Researcher: The target is a PARP catalytic domain-containing protein from Entotheonella.

Target sequence: MILFHGTDLDSALDILNNGLDATKLIAFQLNRPTQLGMGWYAACDAEVAWFFASLAPGNTGRGYTVIEINIPEPILQQLIASRFALRHTIANVPFRAQQYWFDVAAFVTLNTHAAFRPHTRQEPSHE

Starting minibinder: SMSLEEFKEVVRIVKKARDEGEPPTEEDRKLLKEIVRRNPGYTLEEVLSMADDFIEIARSEYFQ

Folding the sequences together gives this model.
């Protein structure tokens, strides 16, 4: 399963080099609104992830990007069965799109078994 | 339902007004009217409120 996470460039590089860090995420999200609570969110559609990245508050001229995560299907099913991952419809938007929420308890498993890489955006020059 | 691309335009207009203090241009107003016309399940007020809420949620959900 390939999923997409949009964020600021510094956060993306940290994830690519060091993996997901529960302590950093908890400190960031502690008093912030989230759709399913504290956790890591990854869209099923890359263009949705690019939209999220464009709105990141750390985008103060330092850029933004999208990370690809490739999760072996048995690992994803294990996380879902353990209630450490949930596929859901993105709330409070007028378009229909789905994403996964990952509990911080999933991060060791994701860092061990999933592959993170930069997502190369297809050029939107078709018009 | 409204497309992702249509909602991106609504968010652009709302974000510009919030962050830069720039009111919608005449072109932006025409675009908003057309988007609402194409999506009769939504009022203009609902779409603008959704865009405003989404900006706050998106700013909160990104990971550092």
């Amino acid at each position: 399963m390939i999923l997409f996470h949009g964020t600021d460039l510094d956060s993306a590089l940290d994830i690519l080099n060091n993996g997901l860090d529960a302590t950093k995420l908890i400190a960031f999200q502690l008093n912030r609104p989230t759709q399913l609570g504290m956790g890591w969110y990854a869209a099923c559609d890359a263009e949705v992830a690019w939209f999220f990245a464009s709105l990141a508050p750390g985008n103060t001229g330092r850029g933004y990007t999208v990370i690809e995560i490739n999760i072996p299907e048995p690992i994803l099913q294990q996380l879902i069965a353990s209630r450490f991952a949930l596929r859901h419809t993105i709330a409070n938007v007028p378009f229909r799109a789905q994403q996964y929420w990952f509990d911080v308890a999933a991060f060791v498993t994701l860092n061990t078994h999933a592959a993170f890489r930069p997502h190369t955006r297809q050029e939107p020059s078709h018009e | 339902s409204m497309s992702l691309e249509e909602f991106k335009e609504v968010v652009r207009i709302v974000k510009k007004a919030r962050d830069e203090g720039e009111p919608p241009t005449e072109e932006d107003r025409k675009l908003l009217k057309e988007i609402v016309r194409r999506n009769p399940g939504y009022t203009l007020e609902e779409v603008l409120s959704m865009a405003d809420d989404f900006i706050e949620i998106a700013r909160s959900e990104y990971f550092q």

All structures and effects on binding here are computational predictions, not measurements.

Is F7R+V11I a neutral change to the binder as far as binding goes?

Modeller: No, it's predicted to be detrimental. Phe7, in the binder's first helix, lies against the target's Phe51, Val93, Pro94 and Phe95, while arginine only grazes Asn92 and Val93. Binder Ile11 keeps target Phe51 but loses Leu55. A charge probably suits this hydrophobic patch poorly, though either mutation could be responsible.

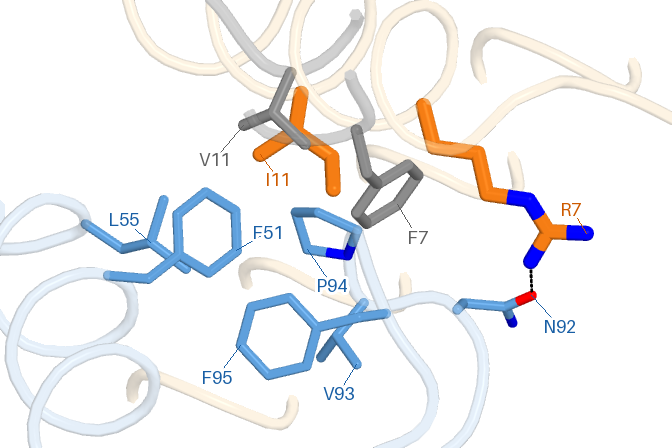
F7R+V11I near target Phe51, Leu55 and Val93, with old side chains gray, new ones orange and target residues blue. Throughout, dashed lines are the polar contacts of just the one model drawn; only those that persist from model to model count as bonds in the text.

Researcher: If M2F+S3N is introduced, what happens to binding?

Modeller: Predicted binding decreases. In the binder's opening loop, Phe2 still touches target Pro94 but loses the backbone hydrogen bond that Met2 makes to it. Binder position 3 just brushes target Phe95 either way, so the missing bond is a plausible cause.

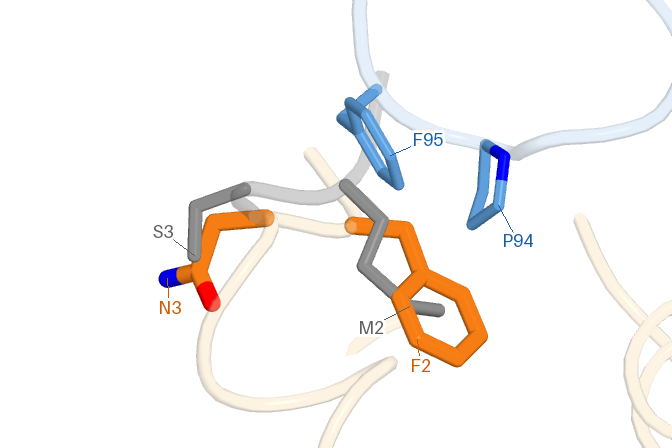
M2F+S3N beside target Pro94 and Phe95.

Researcher: Is F7R+F54M expected to enhance or reduce affinity?

Modeller: It's expected to reduce it sharply. Phe54, in the binder's third helix, contacts target Phe51, Phe52, Leu55 and Val93, overlapping the patch that binder Phe7 covers. The variant can't be placed reliably on the target, so its contacts are unknown. Removing both rings presumably undermines the hydrophobic centre of the interface.

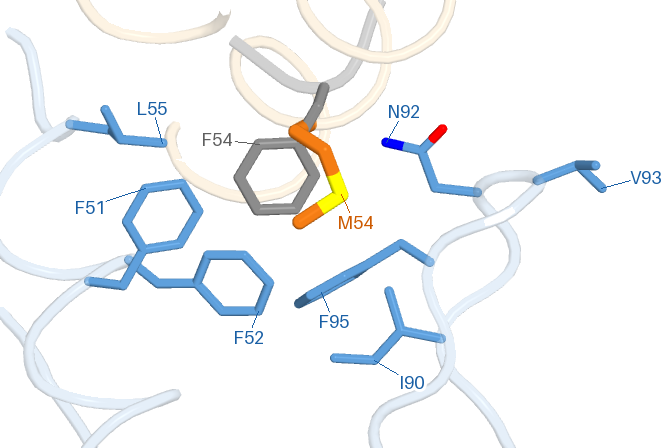
F54M with target Phe51, Phe52, Leu55 and Val93.

Researcher: Does I57V+S60A leave binding unchanged?

Modeller: No, predicted binding goes up, and both mutations enter the parent sequence. In the binder's third helix, Val57 keeps target Gln35 and adds Pro33. Binder Ala60 retains serine's contacts with target Arg32 and Pro33, and its backbone gains a hydrogen bond to Gln29. Small, helix-favoring alanine may help this stretch settle, but its effect isn't isolated.

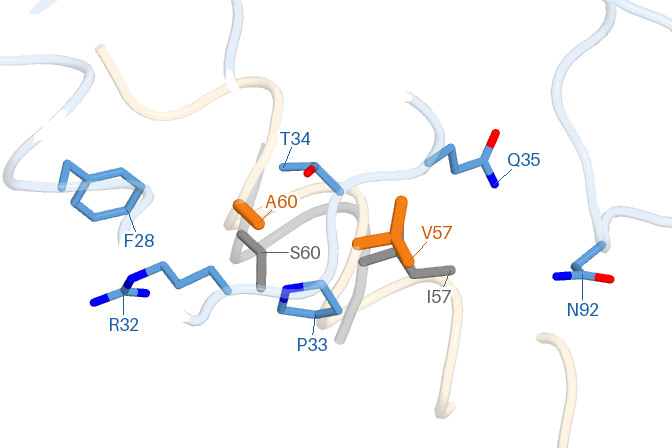
I57V+S60A near target Arg32, Pro33 and Gln35.

Researcher: On that new parent sequence, is K8E+M50Y neutral?

Modeller: No, it's predicted to be very detrimental. Binder Lys8 forms a salt bridge with target Glu47; glutamate reverses the charge and keeps only the Phe51 contact. In the third helix, Tyr50 touches target Asn92 and Pro94, where methionine touches Val93 and Pro94. Both the lost charge pair and the altered packing could contribute.

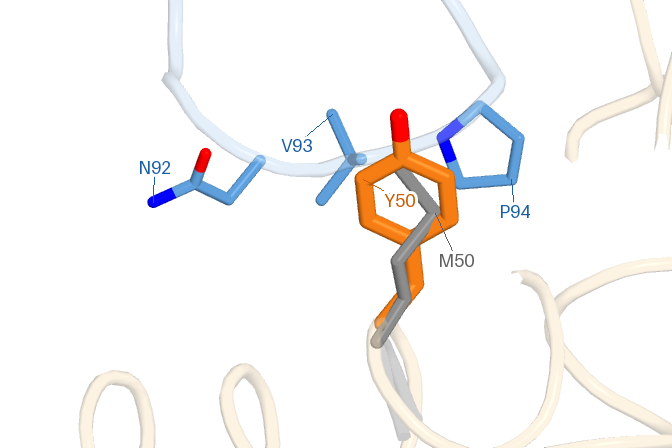
M50Y beside target Asn92, Val93 and Pro94.

Researcher: What happens to binding with R12N+R59E?

Modeller: It decreases in the prediction. Binder position 12 has no consistent target contact before or after. Binder Glu59 stays against target Pro57 but lacks arginine's hydrogen bond to the Leu55 backbone, a bond that a carboxylate can't donate. The salt bridge from binder Lys8 to target Glu47 also disappears.

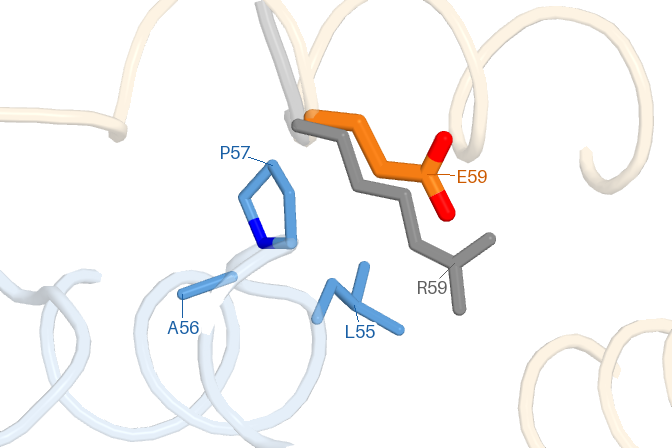
R59E near target Leu55, Ala56 and Pro57.

Researcher: Should V11L+Q64L be affinity-enhancing or affinity-reducing?

Modeller: Strongly reducing, by the prediction. Binder Val11 rests on target Phe51 and Leu55, while the binder's terminal Gln64 hydrogen-bonds with target His5 and Asp21. No dependable arrangement emerges for the variant, so crowding at 11 and lost polar bonding at 64 are only possibilities.

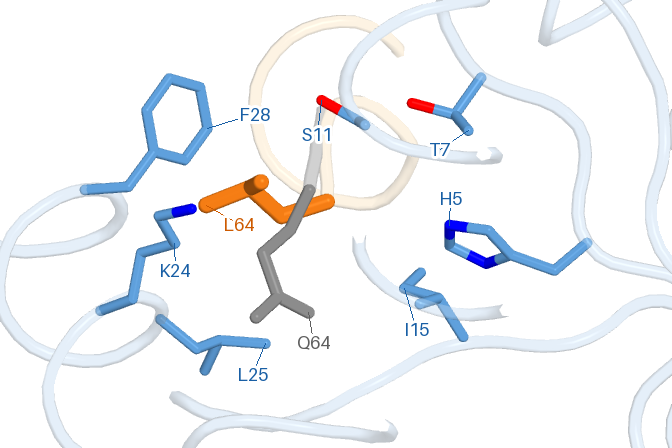
Q64L among target His5, Ile15, Lys24 and Leu25.

Researcher: Does binding stay the same with E61N+Q64H?

Modeller: No, computed binding goes down. Binder Glu61 reaches target Thr34, Gln35 and Tyr41 and hydrogen-bonds to the Gln35 backbone; the shorter asparagine keeps only Tyr41. Binder His64 gives up glutamine's hydrogen bonds and merely skims the target. Either loss could matter.

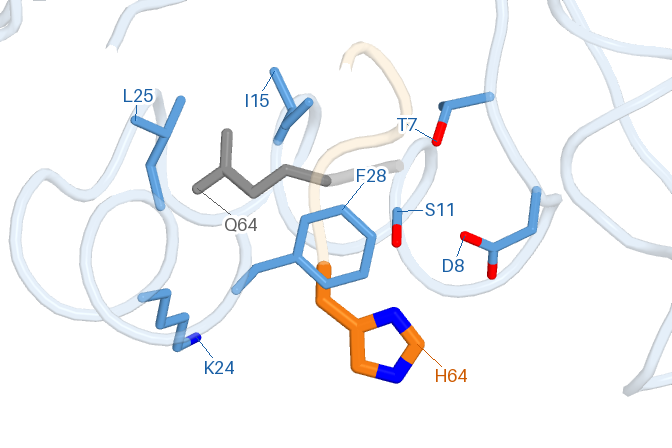
Q64H near target Ser11, Ile15 and Lys24.

Researcher: Is M2I+A60P neutral for binding?

Modeller: No, it's modelled as highly detrimental. Binder Ile2 shifts its backbone hydrogen bond from target Pro94 to Phe95. Binder Pro60 loses the bond to target Gln29, and nearby binder Val57 and Ala58 come away from target Gln35, Phe52 and Leu55. Proline has no backbone NH and may distort the end of this helix.

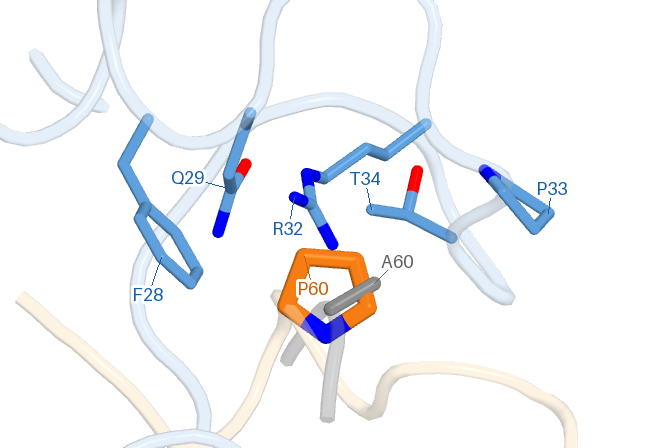
A60P beside target Phe28, Gln29 and Arg32.

Researcher: Suppose E56D+A60Y goes in. How does binding respond?

Modeller: Predicted binding falls steeply. Binder Asp56 loses a marginal contact with target Pro33. Binder Tyr60 adds target Phe28 and a hydrogen bond to Arg32, but binder Val57, Ala58 and Arg59 each lose an interaction. The large ring may gain its contacts by displacing its own helix.

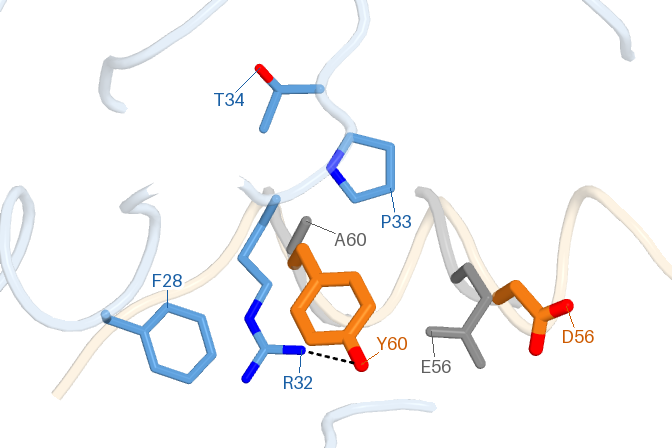
E56D+A60Y near target Phe28, Arg32 and Pro33.

Researcher: Is K8Y+V11P+F54H expected to raise or lower affinity?

Modeller: It's expected to lower it greatly. The mutations remove the lysine that pairs with target Glu47, put proline inside the binder's first helix, and make a central hydrophobic ring polar. All three original residues touch target Phe51. The variant's placement is too uncertain to say which change matters most.

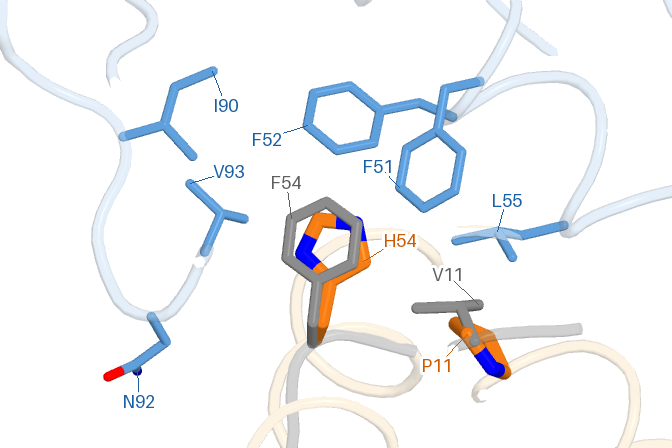
V11P+F54H with target Phe51, Phe52 and Leu55.

Researcher: Does A60Y+F63D leave binding as it is?

Modeller: No, predicted binding goes down a long way. In the binder's tail, Asp63 keeps target Phe28 and adds Pro57 and a hydrogen bond to Ser11, but sits near the similarly charged Asp8. With Tyr60, binder Val57 and Ala58 again lose target Gln35 and Phe52, and the binder's Lys8 salt bridge goes too. Crowding and repulsion are both plausible.

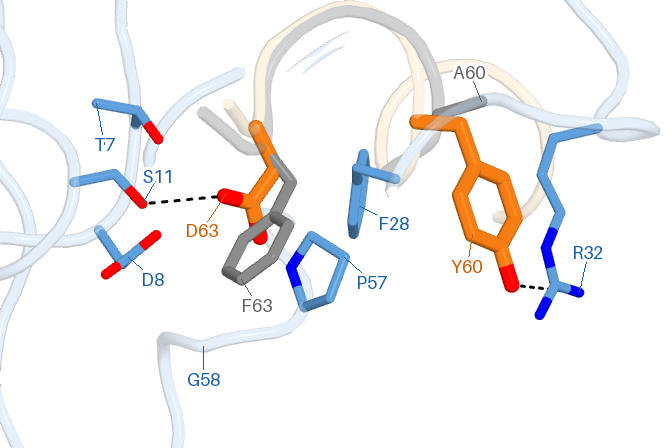
A60Y+F63D near target Asp8, Ser11, Phe28 and Arg32.

Researcher: Is A60G+Y62A+F63G a neutral change?

Modeller: No, it's predicted to be highly beneficial, and all three mutations join the parent sequence. Binder Tyr62 contacts target His5, Gly6, Tyr41, Ala42 and Phe52 and makes several hydrogen bonds, whereas alanine touches just Phe52 and Ala56. Binder Gly63 only brushes the target, including phenylalanine's former partner Phe28, and binder Gly60 keeps just its bond to target Gln29. Meanwhile binder Glu61 gains target Phe52, and binder Gln64 gains target Lys24.

With so much given up, the contacts don't explain the gain. Smaller residues may let the tail fit with less strain, but no single mutation can take the credit.

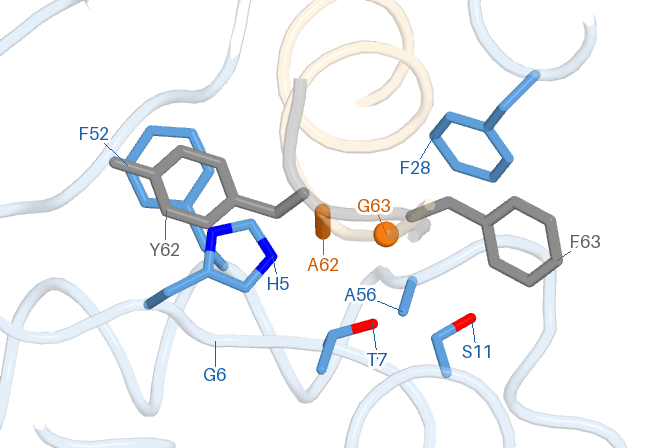
Y62A+F63G among target His5, Phe28, Phe52 and Ala56.

Researcher: From there, what does F7A+Q64W do to binding?

Modeller: Modelled binding decreases. Binder Ala7 keeps target Phe95 but no longer reaches Phe51 or Pro94. Binder Trp64 spreads further than glutamine, adding target Ser11, Phe28 and a hydrogen bond to Asp14, while binder Asp53 loses its bond to target Asn92. Losing the ring at 7 may outweigh the additions, or the tryptophan may itself be unhelpful.

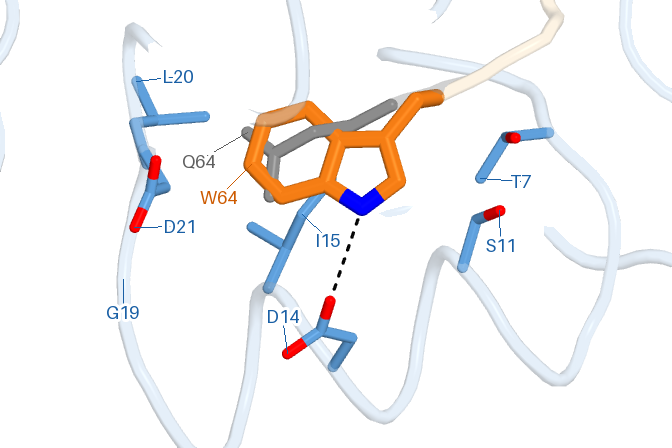
Q64W near target Ser11, Asp14, Ile15 and Leu20.

Researcher: Would S3R+G60A be affinity-enhancing or affinity-reducing?

Modeller: It's expected to be enhancing, and both mutations carry forward. Binder Ala60 recovers contact with target Arg32 and Pro33 while keeping the bond to Gln29. Binder Arg3 loses serine's faint touch on target Phe95 and finds no lasting partner, so the restored methyl group is the likelier explanation. That suggests the previous gain came from positions 62 and 63, though it doesn't prove it.

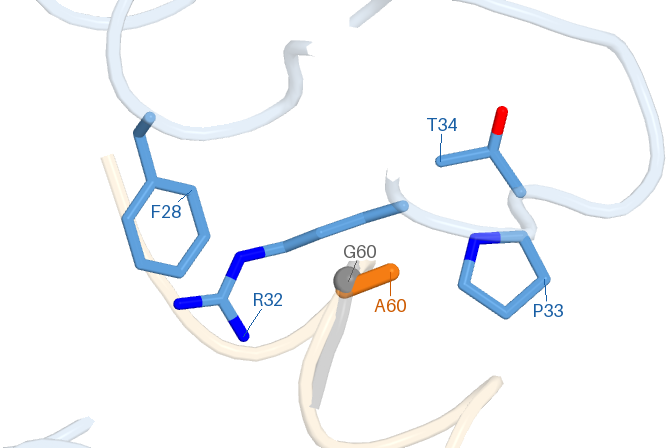
G60A beside target Phe28, Arg32 and Pro33.

Researcher: Is binding unchanged by S1D+A58V+E61L?

Modeller: No, predicted binding drops markedly, although binder Asp1 gains a salt bridge with target Arg96. Binder Val58 touches target Phe52 and Leu55, as alanine does. Binder Leu61 stays by target Thr34 and Tyr41 but loses Phe52 and glutamate's hydrogen bonds to Gln35 and Gln99. Those bonds may be important, and a branched valine could also sit poorly in the helix.

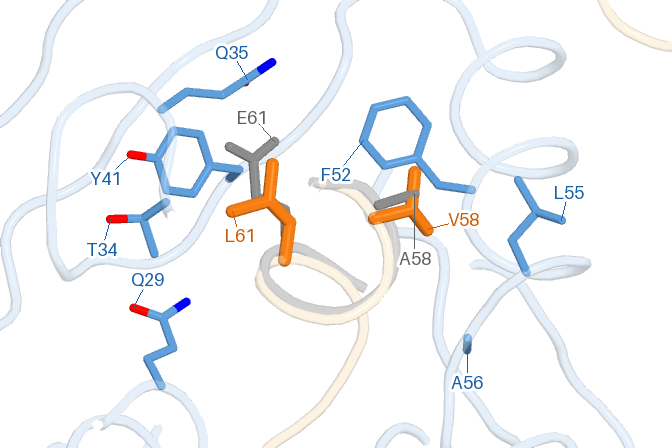
A58V+E61L near target Gln35, Tyr41, Phe52 and Leu55.

Researcher: Does F7I+A62W+Q64T count as neutral?

Modeller: No, it's computed to be severely detrimental. Binder Ile7 keeps phenylalanine's partners, and binder Thr64 trades target Ile15 and Lys24 for Leu25, Phe28 and backbone hydrogen bonds. Binder Trp62 fills much the same site that tyrosine did, around target His5, Tyr41 and Phe52. Further off, binder Met50 loses target Asn92 and Val93, and binder Asp53 loses its bond to that asparagine. Bulk at 62 may shift the binder, though the other mutations could share the blame.

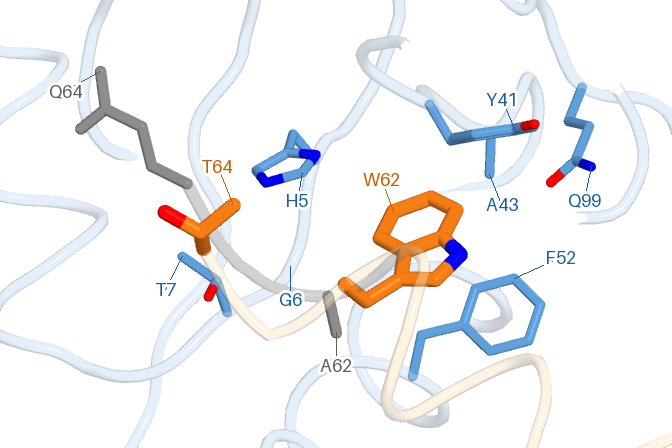
A62W+Q64T among target His5, Thr7, Tyr41 and Phe52.

Researcher: If Y42F+V57I is introduced, what happens to binding?

Modeller: Predicted binding stays about the same, and the parent sequence is kept. Binder loop residue 42 touches target Pro94 with or without its hydroxyl. Binder Ile57 adds target Pro33 and Thr34, but binder Ala60 loses that proline, and binder Glu61 swaps its bond to target Gln99 for another to Gln35. These shifts may cancel out.

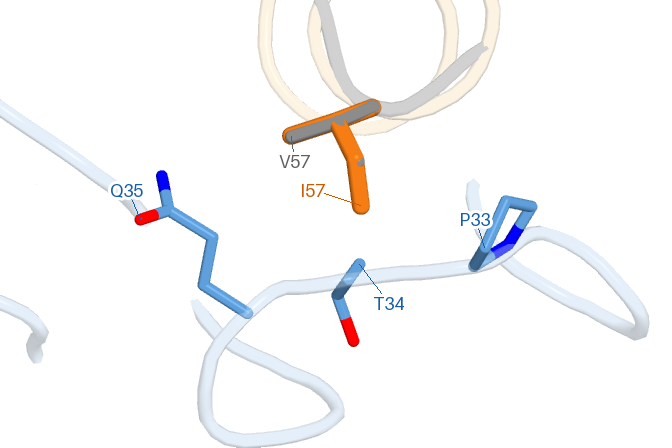
V57I beside target Pro33, Thr34 and Gln35.

Researcher: Which design comes out best overall?

Modeller: The one carrying S3R+I57V+S60A+Y62A+F63G. It is predicted to bind far better than the starting design, with a confidently modelled interface.

Final sequence: SMRLEEFKEVVRIVKKARDEGEPPTEEDRKLLKEIVRRNPGYTLEEVLSMADDFIEVARAEAGQ

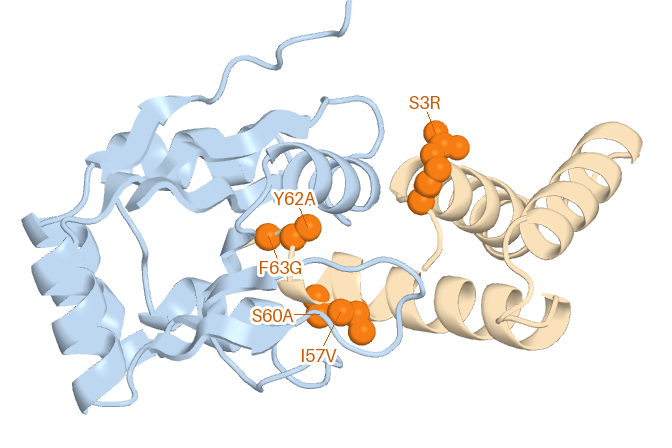
The final complex, with the target pale blue, the binder pale orange and side chains that differ from the start as orange spheres.

Researcher: What does this target want from a binder?

Modeller: The predictions favor a hydrophobic face over target Phe51, Phe52, Leu55 and the Val93 to Phe95 loop. Binder Phe7 and Phe54 supply the rings, supported by Leu4, Val11, Met50 and Ala58. Around it, they favor keeping binder Lys8 opposite target Glu47, binder Met2's backbone bond to target Pro94, and binder Glu61's hydrogen bonds to target Gln35 and Gln99.

Near the binder's C-terminus, they favor small side chains: alanine at 60 against target Arg32 and Pro33, alanine at 62 and glycine at 63. No variant replacing binder Gln64 does better, while conservative swaps at 42 and 57 appear tolerated.

Since the mutations come in groups, these preferences are inferences. They argue against shrinking the central rings or making them polar, placing acids near target Glu47 or Asp8, putting proline in the contacting helices, and adding bulk at binder positions 60 or 62, even when it brings more contacts.